Side-chain edits in a nanobody modelled against an Acidobacteriota HTH domain protein

The surface covered by the binder lay mainly along two helices and their connecting loop in a DNA-binding helix-turn-helix (HTH) domain-containing protein from an Acidobacteriota bacterium. It mixed charged and polar side chains with small hydrophobic patches. The binder was a 119-residue nanobody that approached it with three loops, CDR1, CDR2 and CDR3.

Target sequence: MAEQNLNGRLYQIVDELVCRGVTLEQARREFERQFIVASLKSNRGNFCRSARSLGVHRNTLRNKVSDLGIGAEDYDLPGRRQPRRRGRPVNGAAVPEAPTS

Starting nanobody: QVQLVESGGGLVQAGGTLKLSCAASGSGATIYYMAWYRQAPGKQRELVASIYGNGRTDYADSVKGRFTISKDNAENTLYLRMNSLKPEDTAVYYCKAEALYLGRDLEYWGQGTQVTVSS

All structures and changes in binding were computed, not measured. A script chose the edits, applying each set to the baseline, the best design up to that point. Numbering is sequential along each chain and follows no antibody scheme, and residues belong to the binder unless assigned to the target.

At the start, CDR1 touched target Val22, Gln26 and Arg33, while CDR2 lay against target Arg20 and Gly21. CDR3 covered target Glu30, Arg33, Gln34 and Val37, and also reached target Arg20, Gly69 and Asp74.

For this binder, the combination of R56K in CDR2 with Y101I, L102F and G103P in CDR3 was predicted to hinder binding. Tyr101 had hydrogen-bonded to target Asp74 and the backbone of target Gly69, which an isoleucine side chain cannot do, and Leu102 had rested on target Arg33, Gln34, Val37 and Asp74. Proline may also have constrained the loop, but the mutant could not be placed reliably and no single edit could be blamed. The starting design remained the baseline.

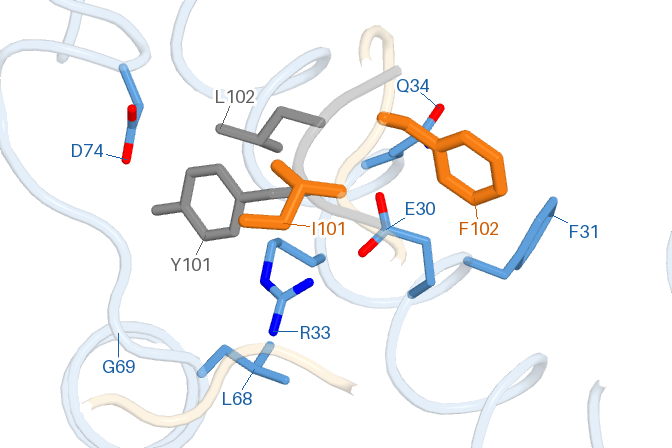
L102F and Y101I overlaid on the earlier pose near target Glu30, Arg33, Gln34 and Asp74, with old side chains gray, new ones orange and target residues blue. Throughout, dashed lines are the polar contacts of just the one model drawn; only those that persist from model to model count as bonds in the text.

Upon Y52F in CDR2 and Y101D in CDR3, the complex was predicted to form more readily. Asp101 exchanged the tyrosine's packing and hydrogen bonds for a salt bridge with target Arg33, while Phe52 only grazed target Arg20, against which Tyr52 had packed. Elsewhere, the Gly28 backbone and Thr30 gained hydrogen bonds to target Arg29, Arg104 paired with target Asp74, and Asp105 lost its salt bridge to target Arg20. The new polar contacts may have outweighed the losses, although neither edit could be credited alone. Both were carried forward.

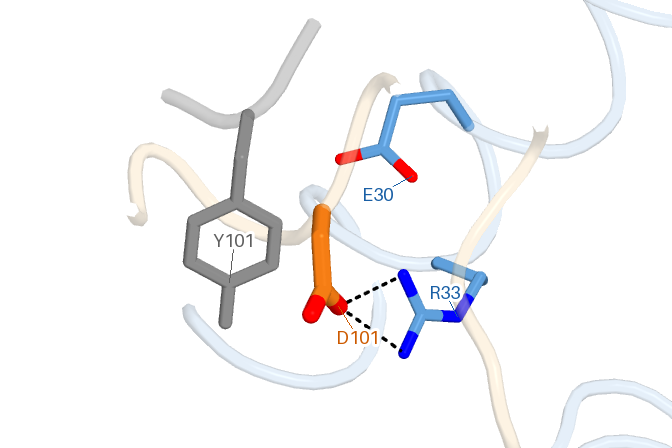
Y101D beside target Glu30 and Arg33, with the old binder laid onto the new pose.

All told, the CDR1 mutant carrying T30S and Y32W was expected to bind far more weakly. Thr30 had packed against target Gln26 and hydrogen-bonded to target Arg29, and Tyr32 had rested on target Val22. Serine lacks threonine's methyl group, and tryptophan may have been too bulky, but there was no dependable pose in which to check either idea. The pair was dropped.

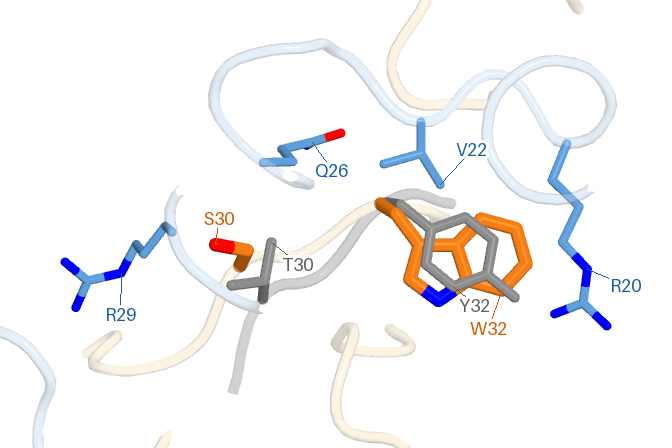
Y32W and T30S with target Arg20, Val22, Gln26 and Arg29.

Against the target, the mutant with T30I and R104E performed far worse than the baseline in the prediction and was discarded. Isoleucine removed the hydroxyl available to target Arg29, and glutamate reversed the CDR3 charge that had paired with target Asp74. Repulsion between the two acids was plausible, though the binder's placement was too uncertain to show it.

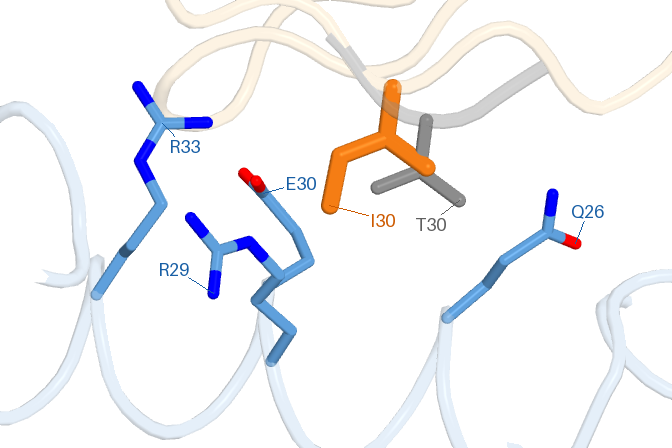
T30I with target Gln26, Arg29, Glu30 and Arg33.

With A29S in CDR1 and L100I in CDR3 engineered into it, the binder was predicted to be a much looser partner. Ala29 had only brushed target Arg29 and Arg33, whereas Leu100 had packed against target Leu17 and Glu30. Isoleucine branches closer to the backbone and might have fitted that surface poorly, but no credible complex emerged and the serine could also have contributed. Neither edit was kept.

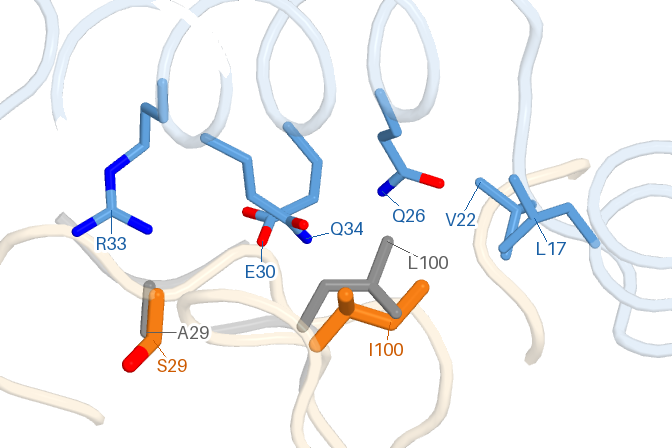
L100I and A29S with target Leu17, Val22, Glu30 and Arg33.

Together, G28Y, I31L, L102F and G103S hindered predicted binding. The binder shifted, and Phe102 lay against target Leu17, Glu30, Phe31 and Gln34, giving up the leucine's packing with target Arg33, Val37 and Asp74. Tyr28 reached target Gly69, but CDR1 lost its hydrogen bonds to target Gln26, Arg29 and Arg33, and Ser103 made little contact. Asp101 came near the like-charged target Glu30, and the Arg104 salt bridge disappeared. The new packing apparently did not repay these polar costs, and the baseline stood.

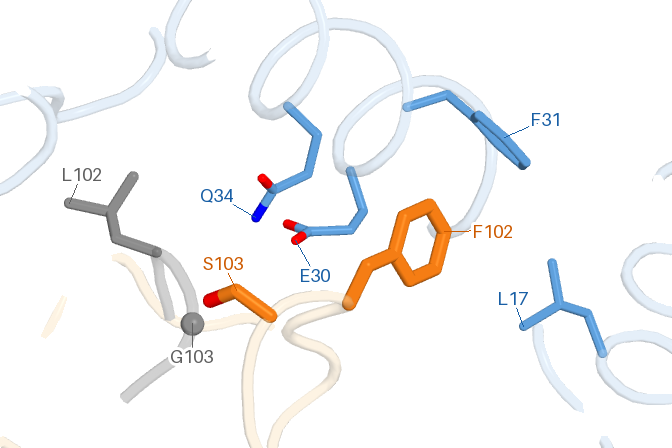
L102F and G103S near target Leu17, Glu30, Phe31 and Gln34, with the old binder laid onto the new pose.

Upon N54F in CDR2, the modelled complex formed more readily. Asn54 had shared a backbone-to-backbone hydrogen bond with target Gly21, and Phe54 packed against that residue instead. Glycine leaves its backbone exposed, which may suit a flat ring. Some of the benefit could have been indirect, since Glu98 gained a salt bridge to target Arg20 and Leu100 reached target Val22, although Arg104 drew near the like-charged target Arg33. This mutant became the baseline.

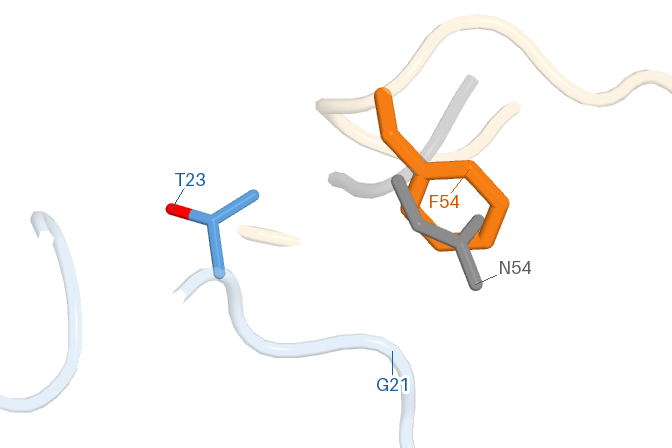
N54F beside target Gly21 and Thr23.

Overall, the mutant combining A29P and I31L was computed to bind far more weakly and was set aside. Both CDR1 residues had touched the target only lightly, so their contacts did not explain the loss. A change in loop shape was possible, but the mutant yielded no trustworthy pose.

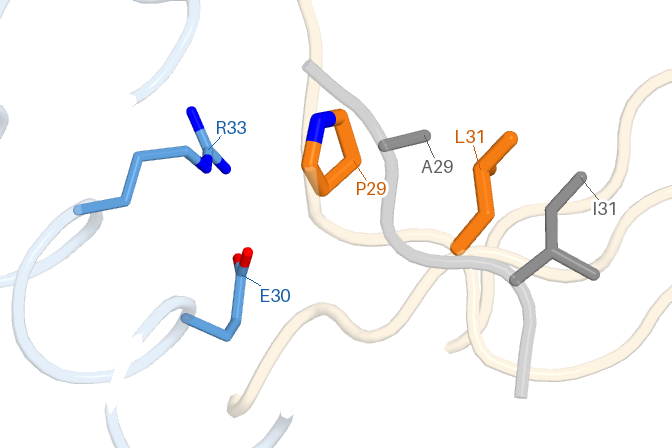
A29P and I31L with target Glu30 and Arg33.

The mutant with I31L alone was predicted to perform far worse than the baseline. Leucine, like isoleucine, just grazed target Gln26, and the only other contact change was that Arg104 moved away from target Arg33. Neither observation accounted for the result. The branching of isoleucine may help to support CDR1, and Ile31 was retained.

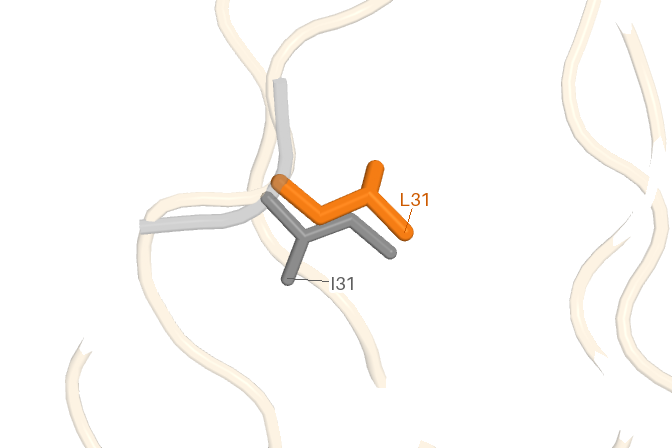
I31L, with no target residue close enough to be drawn.

Given Y32F, F52R, F54N and D101R, the binder became a far looser partner in the model. Phe32 kept its packing against target Arg20 and Val22, and CDR2 gained hydrogen bonds to the backbone of target Arg20 and Gly21. However, Arg101 lost the salt bridge to target Arg33, the pose moved, and CDR1 lost its hydrogen bonds to target Arg29 and Arg33. A positive charge introduced near these arginines was a plausible cause, though it was not tested alone. The baseline was unchanged.

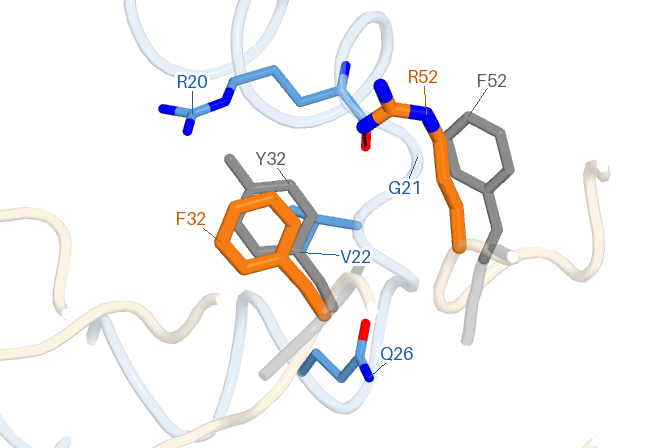
Y32F and F52R with target Arg20, Gly21, Val22 and Gln26.

For this binder, F52R, G53S and F54N in CDR2 together with D105Y in CDR3 helped predicted binding. In a shifted pose, Arg52 preserved the packing against target Arg20 and Gly21 and added a hydrogen bond to the backbone of the former. Asn54 recovered its backbone bond to target Gly21. Positions that had lacked steady contacts now engaged, with Ser53 hydrogen-bonding to target Gln26, and Tyr105 bonding to target Glu16 while lying against target Arg20.

Tyr32 and the Gly103 backbone also gained hydrogen bonds, to target Arg20 and Glu30 respectively, whereas Glu98 lost its salt bridge and Leu100 left target Leu17 and Val22. The broader hydrogen-bond network probably suited this polar surface, but the gain belonged to the edits as a group. All four entered the baseline.

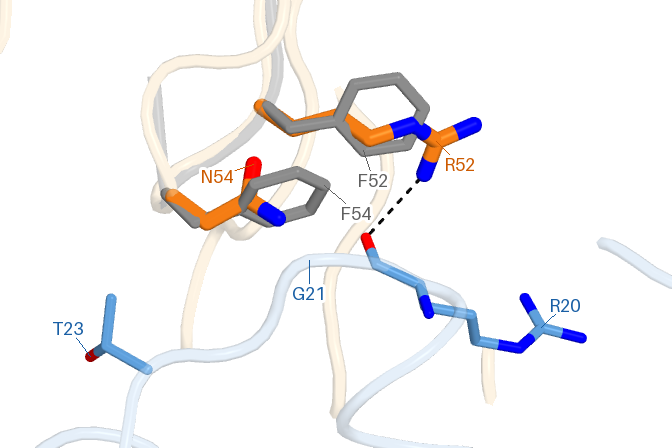
F52R and F54N near target Arg20, Gly21 and Thr23, with the old binder laid onto the new pose.

Upon Y32R, the complex was predicted to form far less readily. Tyr32 had packed against target Arg20 and Val22 and hydrogen-bonded to the former. No reliable pose was found, but replacing that ring with a positive charge beside a target arginine would be expected to cost packing and add repulsion. The tyrosine stayed.

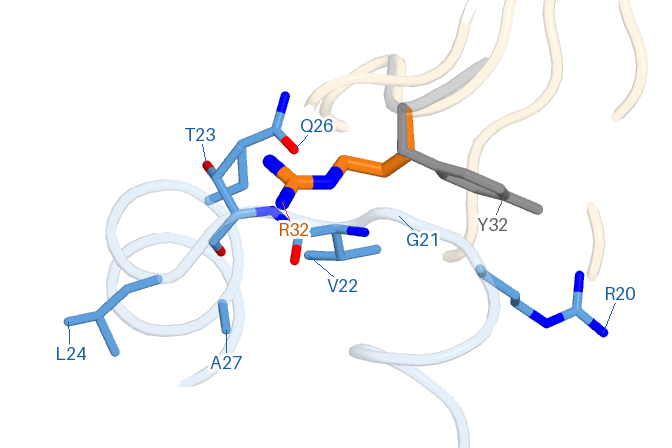
Y32R overlaid on the earlier pose near target Arg20, Gly21, Val22 and Gln26.

All told, the mutant with R52Y and Y105E was expected to bind much more weakly and was not adopted. Tyr52 still lay against target Arg20 but made no bond to its backbone. Glu105 formed a salt bridge with that same arginine, at the expense of the ring packing and the hydrogen bond to target Glu16. The binder moved, and Gly103 lost its bond to target Glu30. The new charge pair seemed a poor substitute for these contacts.

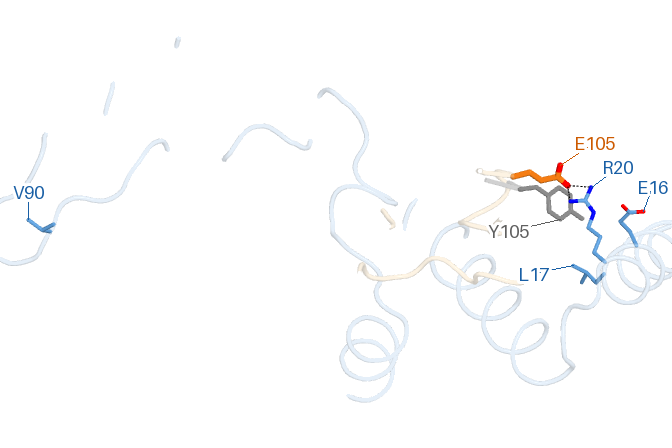
Y105E with target Glu16, Leu17 and Arg20.

Made on the current baseline, the I31L mutant performed far worse than its parent in the prediction. Leu31 preserved a backbone hydrogen bond to target Gln26, but the pose changed, Gly28 and Thr30 lost their bonds to target Arg29, and Leu102 left target Val37. This was consistent with an indirect role for Ile31 in shaping the binding surface.

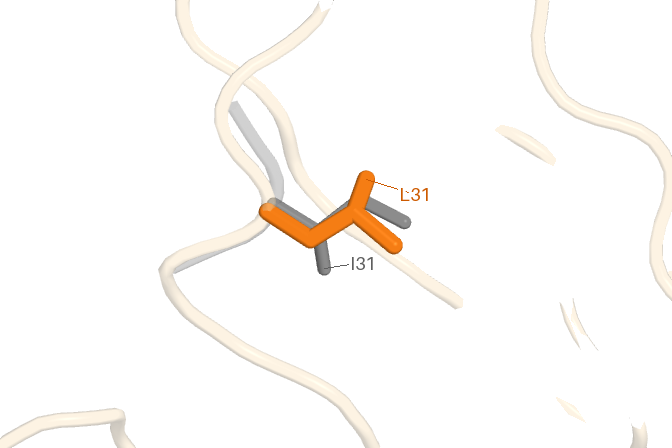
I31L, shown without target residues because none lies close enough.

With Y32L, S53N, E98D and G103S built in, the binder was computed to be a far looser partner. The edits removed the Tyr32 ring and hydroxyl from target Arg20 and Val22, enlarged the residue bonded to target Gln26, shortened an acid near target Arg20, and replaced the glycine whose backbone bonded to target Glu30. Their effects could not be separated, and the binding geometry was unresolved. None was carried forward.

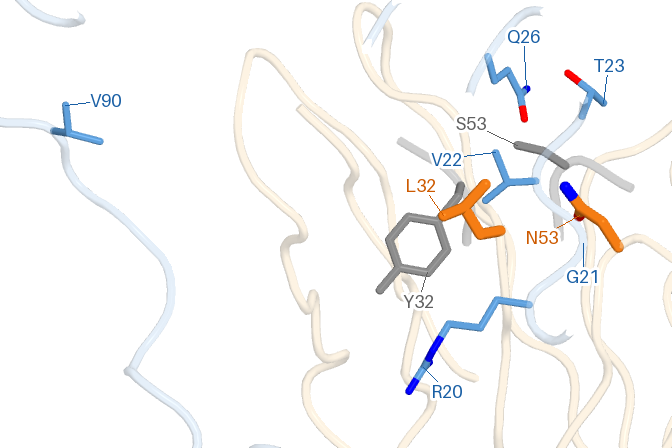
Y32L and S53N with target Arg20, Gly21, Val22 and Gln26.

For this binder, T30I alone was predicted to be roughly binding-neutral. Ile30 kept the packing against target Gln26 and lay along target Arg29 instead of hydrogen-bonding to it, while Gly28 also lost its bond to that arginine. Nonpolar contact may have compensated. The result cast suspicion on R104E in the earlier pairing, although the baseline had since changed. Thr30 was kept.

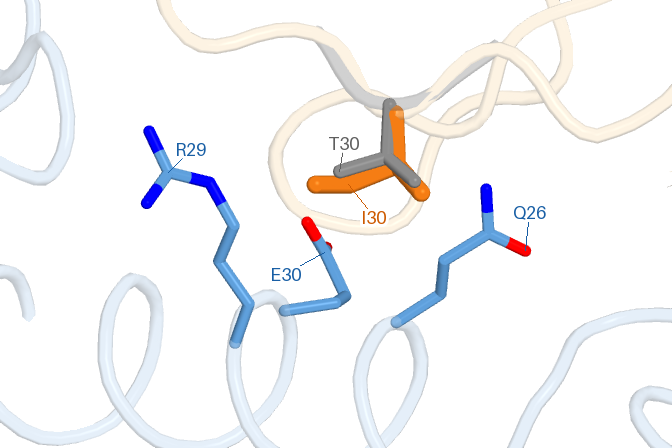
T30I with target Gln26, Arg29 and Glu30.

Upon D101Y, the modelled complex formed about as readily as before. The restored tyrosine traded the salt bridge to target Arg33 for packing against target Arg33 and Asp74 and hydrogen bonds to target Gly69 and Asp74. As the pose adjusted, Thr30 bonded to target Glu30 and Tyr105 to target Arg20, while the CDR1 bonds to target Arg29 and the Gly103 bond to target Glu30 were lost. The two arrangements appeared comparable, and Asp101 remained.

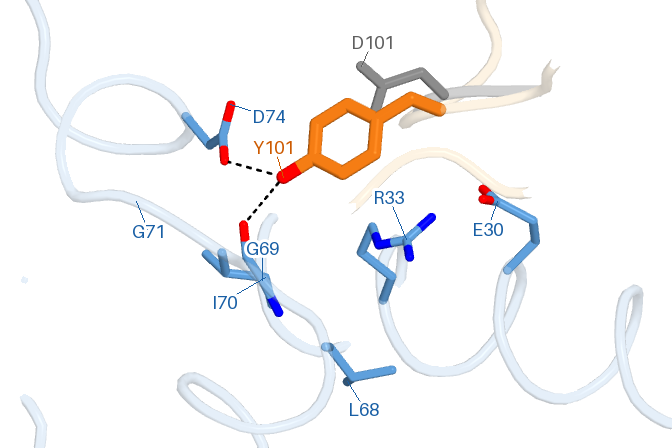
D101Y with target Glu30, Arg33, Gly69 and Asp74.

Taken as a whole, the CDR3 mutant with L100Q, D101N, R104Q and Y105G was predicted to bind far more weakly. Arg104 had held no steady contact, but the other edits removed the leucine against target Glu30, the charge paired with target Arg33, and the tyrosine engaging target Glu16 and Arg20. These losses may have added up, although the mutant could not be positioned with confidence. It was discarded.

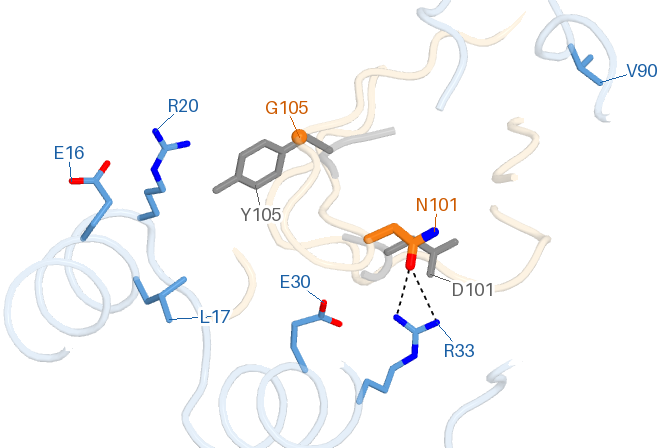
Y105G and D101N with target Glu16, Arg20, Glu30 and Arg33.

Against the target, the Y105W mutant was computed to perform about on par with the baseline. Despite a shift in pose, Trp105 maintained the hydrogen bond to target Glu16 and the packing against target Arg20, and spread onto target Glu16 and Leu17. Both side chains combine an aromatic face with a hydrogen-bond donor, which may explain their equivalence. Tyr105 was retained.

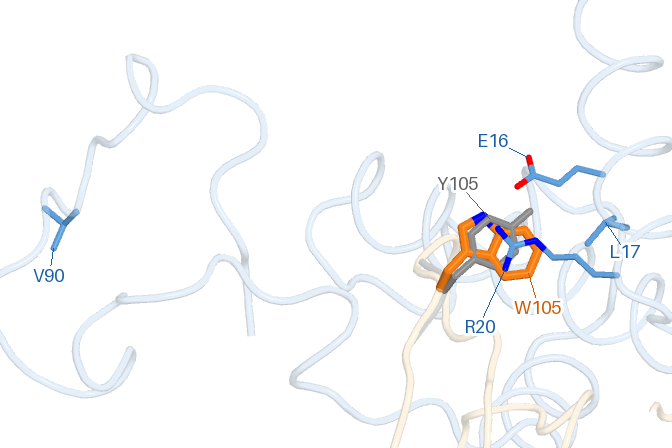
Y105W with target Glu16, Leu17 and Arg20.

The best design overall therefore differed from the start by Y52R, G53S, Y101D and D105Y, with position 54 returned to asparagine. It was predicted to bind far better than the starting nanobody, although confidence in its modelled interface was only moderate.

Final nanobody: QVQLVESGGGLVQAGGTLKLSCAASGSGATIYYMAWYRQAPGKQRELVASIRSNGRTDYADSVKGRFTISKDNAENTLYLRMNSLKPEDTAVYYCKAEALDLGRYLEYWGQGTQVTVSS

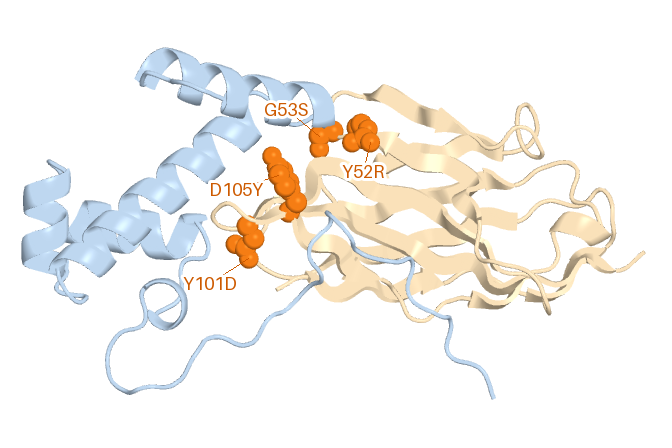
The whole final complex, with the target pale blue, the binder pale orange and side chains that differ from the start as orange spheres.

Around target Glu16, Arg20 and Val22, the predictions favored aromatic side chains able to hydrogen-bond, namely tyrosine at binder position 32 and tyrosine or tryptophan at 105. In CDR2 they favored Arg52, Ser53 and Asn54, which bonded to the target backbone at Arg20 and Gly21 and to target Gln26, although these were supported only as a set with Tyr105. Phenylalanine at 54 also helped in an earlier background. Facing target Arg33, position 101 accepted either aspartate or tyrosine, while Leu100, Leu102 and Gly103, varied only alongside other edits, covered the helix around target Glu30. Position 30 accepted threonine or isoleucine against target Gln26 and Arg29.

The predictions most clearly disfavored leucine in place of Ile31, despite that residue's modest contact, and arginine at position 32. With less certainty, because the edits came in groups, they also argued against a positive charge at 101, phenylalanine at 102, replacement of Leu100, and loss of the aromatic ring at 105.